An antibody Fv against a bacterial PIN domain-containing protein

The surface that this antibody covered on its target, a bacterial PIN domain-containing protein, was made mainly of two helical stretches and the loops beside them. It mixed aromatic and aliphatic side chains with charged and amide groups. The structures and effects described here all came from a structure prediction model, and no binding was measured.

The target sequence: MSKYQIVVDTNVFVTALRSQYGASYKLFSLIDKDIYQLNISVPLVLEYEAVAKRMIDKILLNEEEVDNILNFVIQNSNRWEIYYLWRPQLKDPCDDMVLELAITAACNYIVTYNINDFKGIEGFGIEAITPKAFLKLIGEL

The starting antibody: VH: EVQLQQSGAELVKPGASVKLSCTASGFTITDHFMHWVKQRPEQGLEWIGRINAKDGETKYDPKFQGKATITADTSSNTAYLQLSSLTSEDTAVYYCARGGTSGYWGQGTTLTVSS VL: DIVLTQSQKFMSTSVGDRVSVTCKASQNIFFLLAWYQQKPGQSPKALIYSATNRHSGVPDRFTGSGSGTDFTLTISNVQSEDLAEYFCQQSLNHPYTFGGGTKLEIK

A model of the two together, with the target as the first chain:
């Protein structure tokens, strides 16, 4: 049984920290079920940390708890170093970081709320998908 | 069908080493983290460590650092637990498991350390 | 290390009863708690993952609840085959740790 290879965009990670009732939270609750594999890079983890801590007053966690959940994500992810990729020409340079990782890790999906930010990625064999649509795809919603 | 088949019971003397095996079928171990758990009747379940079989990265509980070595052989789809410098405290049932909380456990291997 | 405390080592009940097994974590572990059942002479079997989600094939009389530090496994309409030891386990951080277990006896 193939395991889905995914990258999760920062907006999904931070949204998961804002509410336990949403699709983003549900997605992360399944990390140990072995139906998908999360892929990360150092820049992505640094962005997760920076955005979560900048929004600390709007999420359910204090800074120590953010550190704890980041460690959990890291410990359950495949880590990748990005050496020699020309940056794809997406509108947002931060989205290029996510796409470069997804290409390097041979991912099936980029899970994001901002589908339109990833227009044109189909040539890499990668699909942008919302958390809700991904949960439906894997039979969890 | 996902299965984890563990090697048979071992009776060994103090000071020796032993290598326990866990062979996977129905999935490829390089796609998963493989865990080892120790169980003694009065001390309960203890997580020993895990390996990411894709790249060989391991993590251990500090109390098993130096005692346990987890390896994987991708060609035989098998994870291993080696225990060194055996003492009576190592007498236990040892389980392999896939993916932490995913619910796929081997049948266990009984290790008895006795002089 | 994250300590998980199951305050009741033994519980006794009757067929048809409702029982609750508790697990308390030494720090916030969010939803990252699993429940296992181990029948005598068998390997552990996963019941609940991520605090509340039943693993495939687990009867719906098993219900997980809680988050943060306080977690509960509830068995409704207890059956004779529920004679087992029940363990909680956290997966927030290495080393993963288990509760001490709660042995459920059916009288």
């Amino acid at each position: 049984m193939s395991k889905y290879q995914i990258v999760v965009d920062t907006n999904v990670f931070v949204t998961a920290l804002r509410s336990q009732y949403g699709a983003s939270y549900k997605l992360f609750s399944l990390i140990d079920k072995d139906i998908y594999q999360l892929n990360i890079s150092v820049p992505l983890v640094l962005e997760y940390e920076a955005v979560a801590k900048r929004m600390i007053d709007k999420i359910l966690l204090n800074e120590e708890e953010v550190d704890n959940i980041l460690n959990f994500v890291i410990q359950n992810s495949n880590r990748w170093e990005i050496y020699y990729l020309w940056r794809p020409q997406l509108k947002d340079p931060c989205d290029d970081m996510v796409l470069e990782l997804a290409i390097t890790a041979a991912c099936n999906y980029i899970v994001t709320y901002n589908i339109n930010d990833f227009k044109g990625i189909e040539g890499f064999g990668i699909e942008a998908i919302t958390p809700k649509a991904f949960l439906k795809l894997i039979g969890e919603l | 069908e996902v299965q984890l088949q563990q090697s048979g019971a071992e009776l060994v003397k103090p000071g020796a080493s032993v290598k326990l095996s866990c062979t996977a079928s129905g999935f490829t171990i390089t796609d998963h983290f493989m865990h080892w758990v120790k169980q003694r009747p009065e001390q309960g379940l203890e997580w020993i460590g895990r390996i990411n079989a894709k790249d060989g990265e391991t993590k251990y509980d500090p109390k098993f650092q130096g005692k346990a070595t987890i390896t994987a052989d991708t060609s035989s789809n098998t994870a291993y637990l080696q225990l060194s410098s055996l003492t009576s405290e190592d007498t236990a049932v040892y389980y392999c498991a896939r993916g932490g909380t995913s619910g796929y456990w081997g049948q266990g291997t009984t290790l008895t350390v006795s002089s | 290390d994250i300590v998980l405390t199951q305050s009741q080592k033994f519980m006794s009940t009757s067929v048809g009863d409702r029982v609750s097994v508790t697990c308390k974590a030494s720090q916030n572990i969010f939803f990252l708690l699993a429940w296992y059942q181990q029948k005598p002479g068998q390997s552990p079997k996963a019941l609940i993952y991520s605090a509340t989600n039943r693993h495939s094939g687990v009867p719906d009389r098993f219900t997980g609840s809680g988050s943060g530090t306080d977690f509960t496994l509830t068995i409704s309409n207890v059956q004779s085959e529920d004679l087992a030891e029940y363990f909680c386990q956290q997966s927030l951080n290495h080393p993963y740790t288990f509760g001490g277990g709660t042995k459920l006896e059916i009288k």

Binder residues carry H: for the heavy chain or L: for the light chain, and target residues have no prefix. Numbering runs sequentially along each chain and follows no antibody scheme.

In the starting design, the light chain lay across the helices, with L:F31 against Y25, F28 and S29, and L:F30 against L61, E65 and I69. The heavy chain reached the loops, making salt bridges from H:R98 to D34 and from H:E57 to R79. Each candidate was made from, and compared with, the best design up to that point, called the template.

The first candidate changed S to R at position L:91, in CDR-L3, where the serine had made a hydrogen bond to D32. Predicted binding was improved, and the edit entered the template. The arginine formed a salt bridge with D32, while H:R98 settled more closely against D34. Pairing the carboxylate with a positive charge probably suited it better than a neutral hydroxyl had.

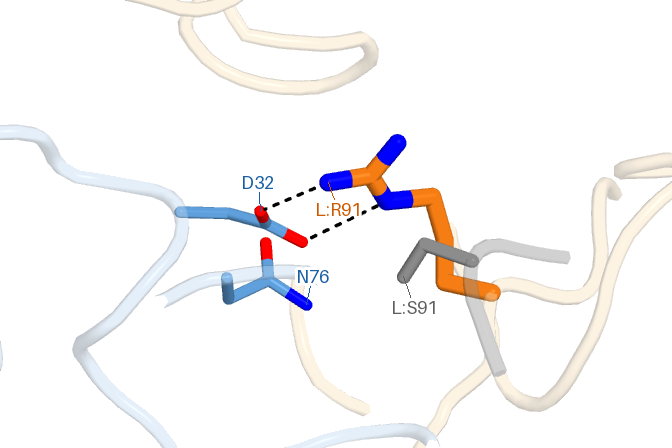
S to R at position L:91 is shown near D32 and N76, with the old side chain in gray, the new one in orange and target residues in blue. Here and below, any dashes link polar atoms that lie close in one sampled model; the description keeps to bonds found in a majority of the models.

In CDR-H2, K to R at position H:54 replaced a lysine that had rested against N78 and W80. This candidate outperformed the template in silico and took its place. The arginine only grazed Q5, N78 and W80. Elsewhere, H:R50 gained a hydrogen bond to the backbone of Q75, and H:R98 lost its added packing against D34. The benefit may have come from a small adjustment of the heavy chain, since the new side chain's own contacts did not explain it.

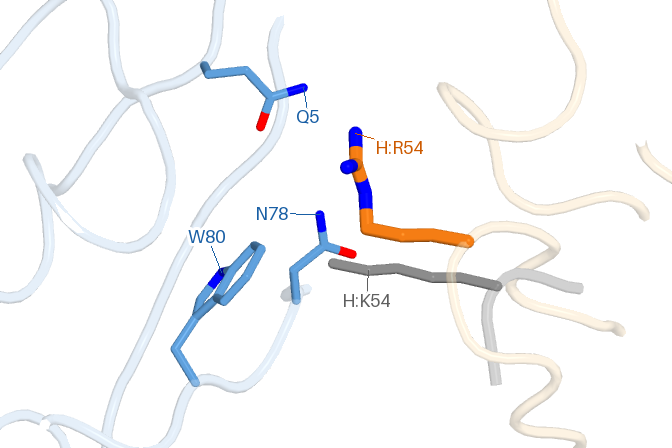
K to R at position H:54 is shown with Q5, N78 and W80.

The next candidate combined two CDR-L3 edits, L to V at position L:92 and Y to M at position L:96. The leucine had leaned on N68, and the tyrosine had brushed Q75 and N76. Computed binding went down sharply, and the pair was dropped. The model could not place the antibody reliably, so there were no new contacts to read. A shorter side chain at L:92 or the missing ring at L:96 might have left the loop poorly supported, but the effects could not be separated.

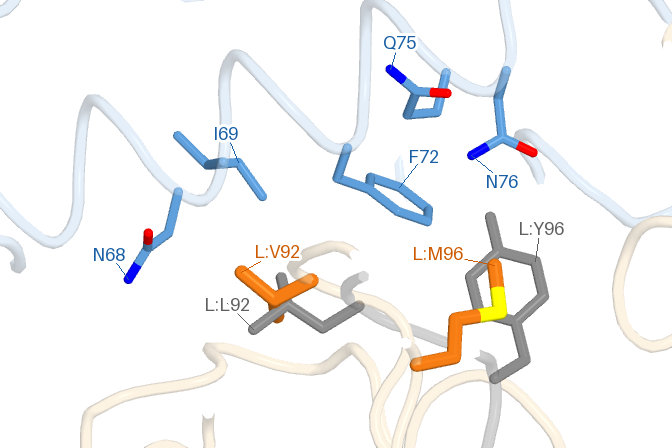
L to V at position L:92 and Y to M at position L:96 are shown with N68, I69, F72, Q75 and N76.

On the heavy chain, F to L at position H:33 came together with N to L at position H:52. The phenylalanine, in CDR-H1, had lain against N76, and the asparagine, in CDR-H2, had hydrogen-bonded to N78. By the model, this candidate was far less likely to bind, and the template stayed. Its position on the target was uncertain. Leucine offers neither a flat ring nor a hydrogen-bonding side chain, and either loss could have mattered on this amide-rich patch.

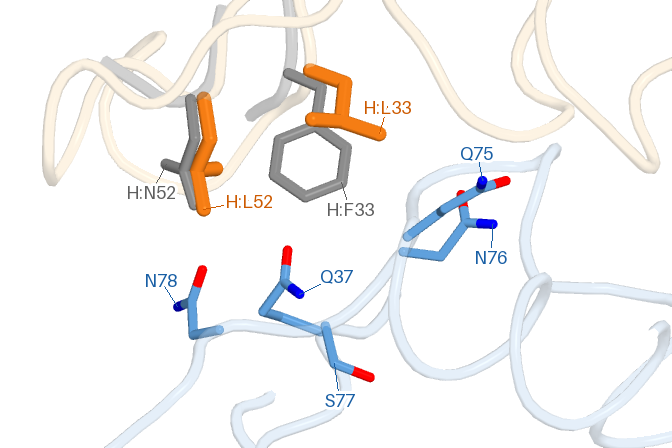
F to L at position H:33 and N to L at position H:52 are laid onto the template's pose near Q75, N76 and N78.

A single edit followed, L to Y at position L:92, again replacing the leucine that touched N68. The candidate underperformed badly in silico and was set aside. Yet the tyrosine kept the contact with N68 and added a hydrogen bond to it. These contacts did not account for the result, a reminder that an extra hydrogen bond need not make a better design.

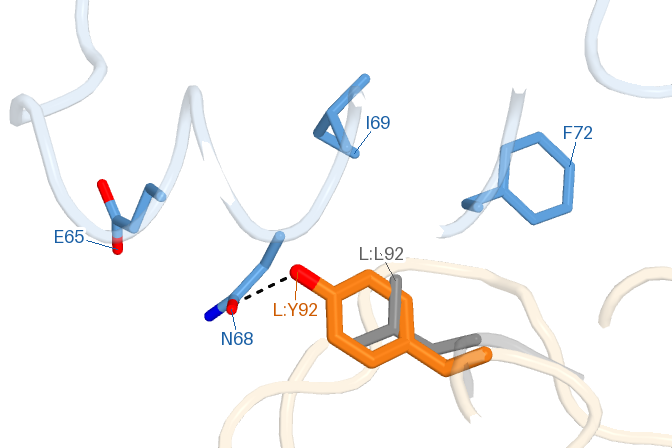
L to Y at position L:92 is shown with E65, N68, I69 and F72.

Another candidate paired H to E at position H:32 with R to H at position H:50. The CDR-H1 histidine had touched K3 and D34 and hydrogen-bonded to the latter, while the CDR-H2 arginine had bonded to the backbone of Q75. Predicted binding was greatly reduced, and neither edit was kept. No dependable arrangement of the complex emerged. Glutamate could have been repelled by D34, and histidine may have been too short to reach Q75, though the pairing left the cause open.

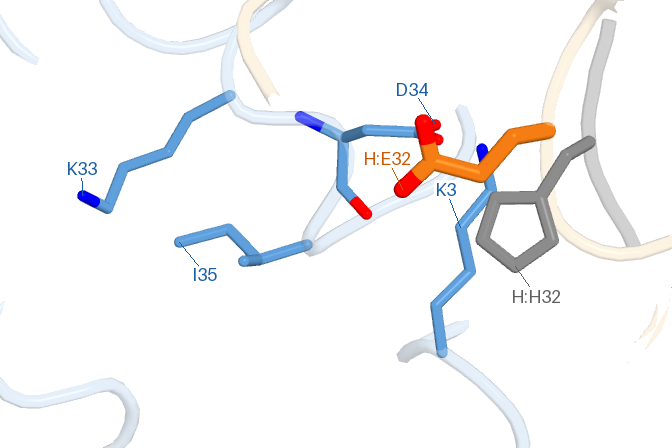
H to E at position H:32 is laid onto the template's pose near K3, K33, D34 and I35.

In CDR-H3, S to Q at position H:102 replaced a serine that sat against D32 and hydrogen-bonded to its backbone. The edit was expected to hurt considerably and was not adopted. The model found no convincing way to dock this variant. A small hydroxyl so near the target's main chain may have occupied a space that a larger side chain could not use.

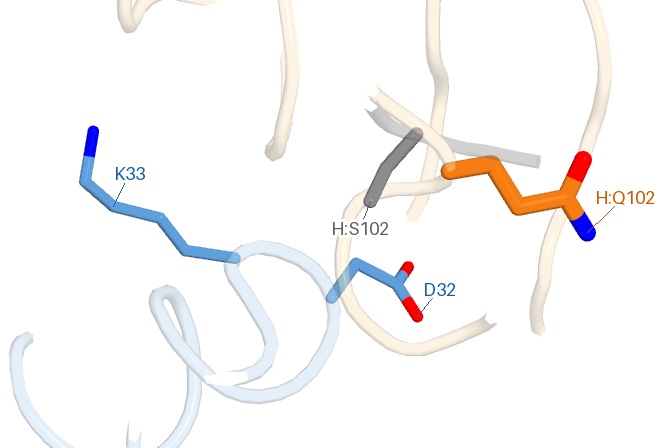
S to Q at position H:102 is laid onto the template's pose beside D32 and K33.

The same loop received R to Y at position H:98, where the arginine had formed the salt bridge with D34. Computed binding fell steeply, leaving the template as it was. The docking was too uncertain to describe. Tyrosine can donate a hydrogen bond but carries no positive charge, so the loss of the ion pair was a plausible cause.

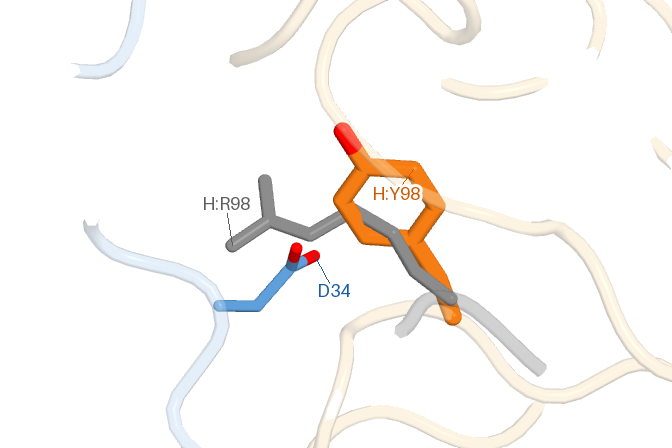
R to Y at position H:98 is laid onto the template's pose beside D34.

Next came N to P at position H:52 with S to T at position H:102. The original residues had hydrogen-bonded to N78 and to the backbone of D32, respectively. This combination fell far short of the template in silico and was discarded. Neither new residue held a consistent contact with the target. H:D31 and H:H32 also let go of K3, and H:R50 lost its bond to Q75. Proline's rigid ring or threonine's extra methyl group may have disturbed the heavy chain's fit, but neither was tested alone.

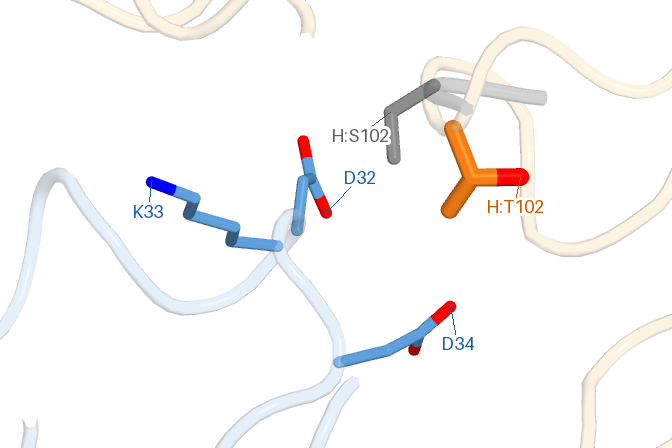
S to T at position H:102 is shown with D32, K33 and D34.

Then R to Y at position H:50 was tried by itself, replacing the arginine bonded to the backbone of Q75. The model rated this candidate much less likely to bind, and the arginine stayed. No trustworthy complex was obtained. Like the histidine tried earlier, tyrosine put a stiff ring in place of a long, flexible hydrogen-bond donor, which may have been needed to reach the main chain.

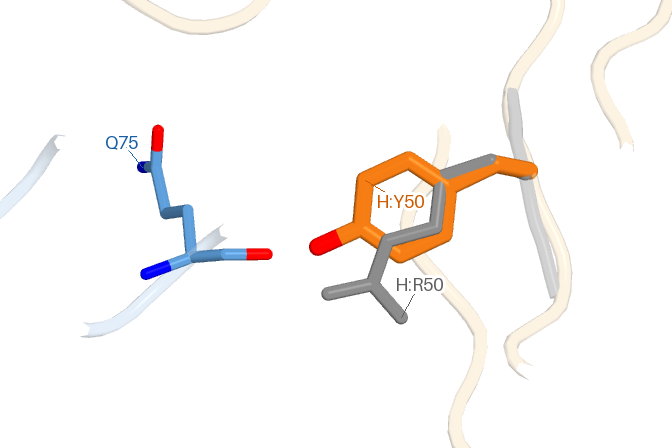
R to Y at position H:50 is laid onto the template's pose beside Q75.

Another single edit, F to Q at position H:33, replaced the ring that lay against N76. Predicted binding was strongly reduced, so the template was retained. The antibody shifted on the target, and the glutamine made only glancing contact with N71 and Q75. L:F30 picked up L17 and Y25, and L:L92 met E65, but the heavy chain lost its contacts with K3 and the H:R50 bond to Q75. The ring probably helped to seat the heavy chain, a reading also consistent with the earlier candidate that carried leucine here.

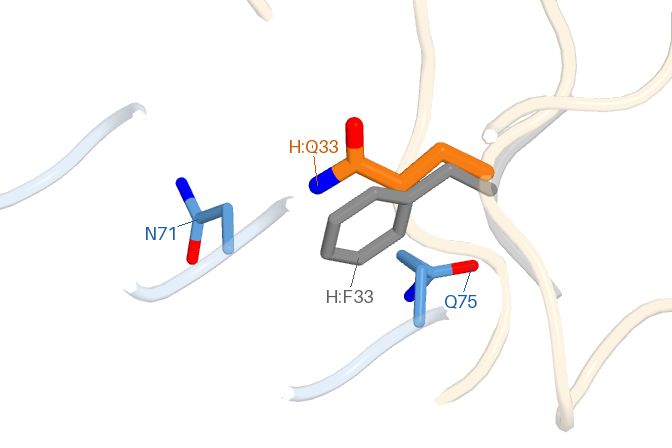
F to Q at position H:33 is shown near N71 and Q75, with the template laid onto the candidate's pose.

One candidate edited both chains, with T to A at position H:101 in CDR-H3 and L to E at position L:32 in CDR-L1. The threonine had touched D32 in the starting design but had no consistent target contact in the template, and the leucine had rested on F72. Computed binding went up markedly, and both edits passed into the new template. H:A101 made a main-chain hydrogen bond with the backbone of D32. L:E32 kept the contact with F72, although its negative charge lay close to that of D32. In addition, framework residue L:Y49 reached D32, L:L92 moved from N68 to F72, and L:N93 bonded to the backbone of N68. The smaller alanine may have let its loop approach more closely, and L:R91 may have offset the neighboring acids. Neither edit could be credited alone, and the glutamate may have been merely tolerated.

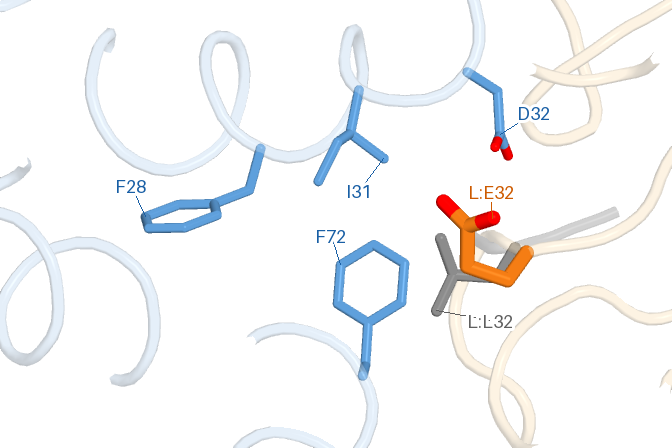
L to E at position L:32 is shown with F28, I31, D32 and F72.

On this template, R to S at position L:91 restored the starting residue in place of the arginine paired with D32. The edit was expected to hurt, and it was not kept. The serine made only faint contact with D32 and F72, while H:A101 gained some packing against D32. The result agreed with the first candidate and suggested that the salt bridge still contributed in its new surroundings.

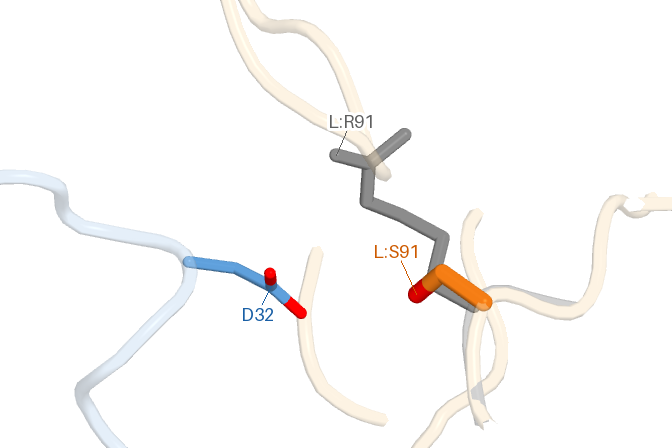
R to S at position L:91 is shown beside D32.

The arginine bridging to D32 was also the subject of R to Y at position L:91. This candidate underperformed the template by a wide margin in silico and was rejected. The model gave no reliable placement for it. Both replacements removed the positive charge, and the bulky ring may also have crowded the space near D32 and F72, which would explain why it fared worse than serine.

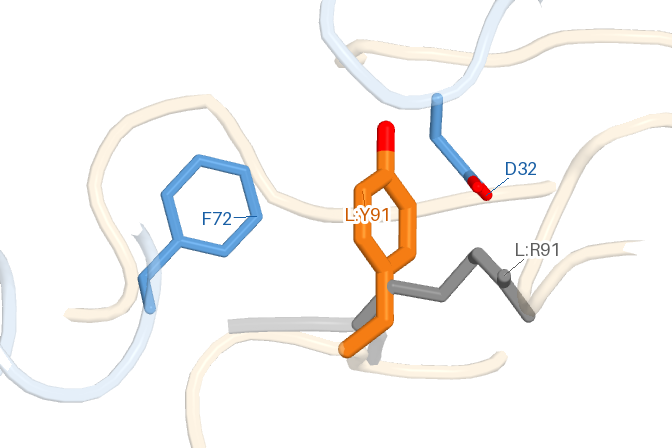
R to Y at position L:91 is shown with D32 and F72.

The best design overall carried S to R at position L:91, K to R at position H:54, T to A at position H:101 and L to E at position L:32. Its modelled interface was confident, and its predicted binding was much improved over the start.

Its sequence: VH: EVQLQQSGAELVKPGASVKLSCTASGFTITDHFMHWVKQRPEQGLEWIGRINARDGETKYDPKFQGKATITADTSSNTAYLQLSSLTSEDTAVYYCARGGASGYWGQGTTLTVSS VL: DIVLTQSQKFMSTSVGDRVSVTCKASQNIFFELAWYQQKPGQSPKALIYSATNRHSGVPDRFTGSGSGTDFTLTISNVQSEDLAEYFCQQRLNHPYTFGGGTKLEIK

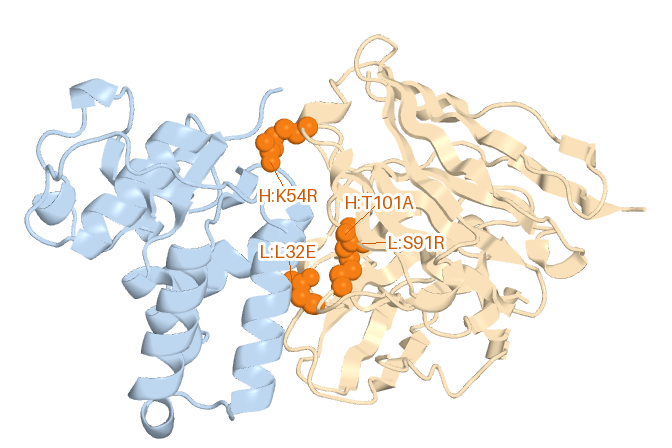
The whole final complex is shown with the target in pale blue, the binder in pale orange and the side chains that differ from the start as orange spheres.

For this target, the predictions favored positive partners for the two aspartates, with L:R91 facing D32 and H:R98 facing D34. Along Q75 to W80, they favored an aromatic ring at H:33 and arginines at H:50 and H:54. Small residues at H:101 and H:102 appeared to suit the approach to the backbone of D32, although the alanine was tested only together with L:E32. H:H32 and H:N52 were polar contacts worth retaining, with the caveat that they too were changed only in pairs. L:F30 and L:F31 covered the helices and H:E57 paired with R79, but these were never edited, so their importance remained untested. The predictions argued against tyrosine at L:91, L:92, H:50 or H:98, against glutamine at H:33 or H:102, and against giving up either salt bridge to the aspartates.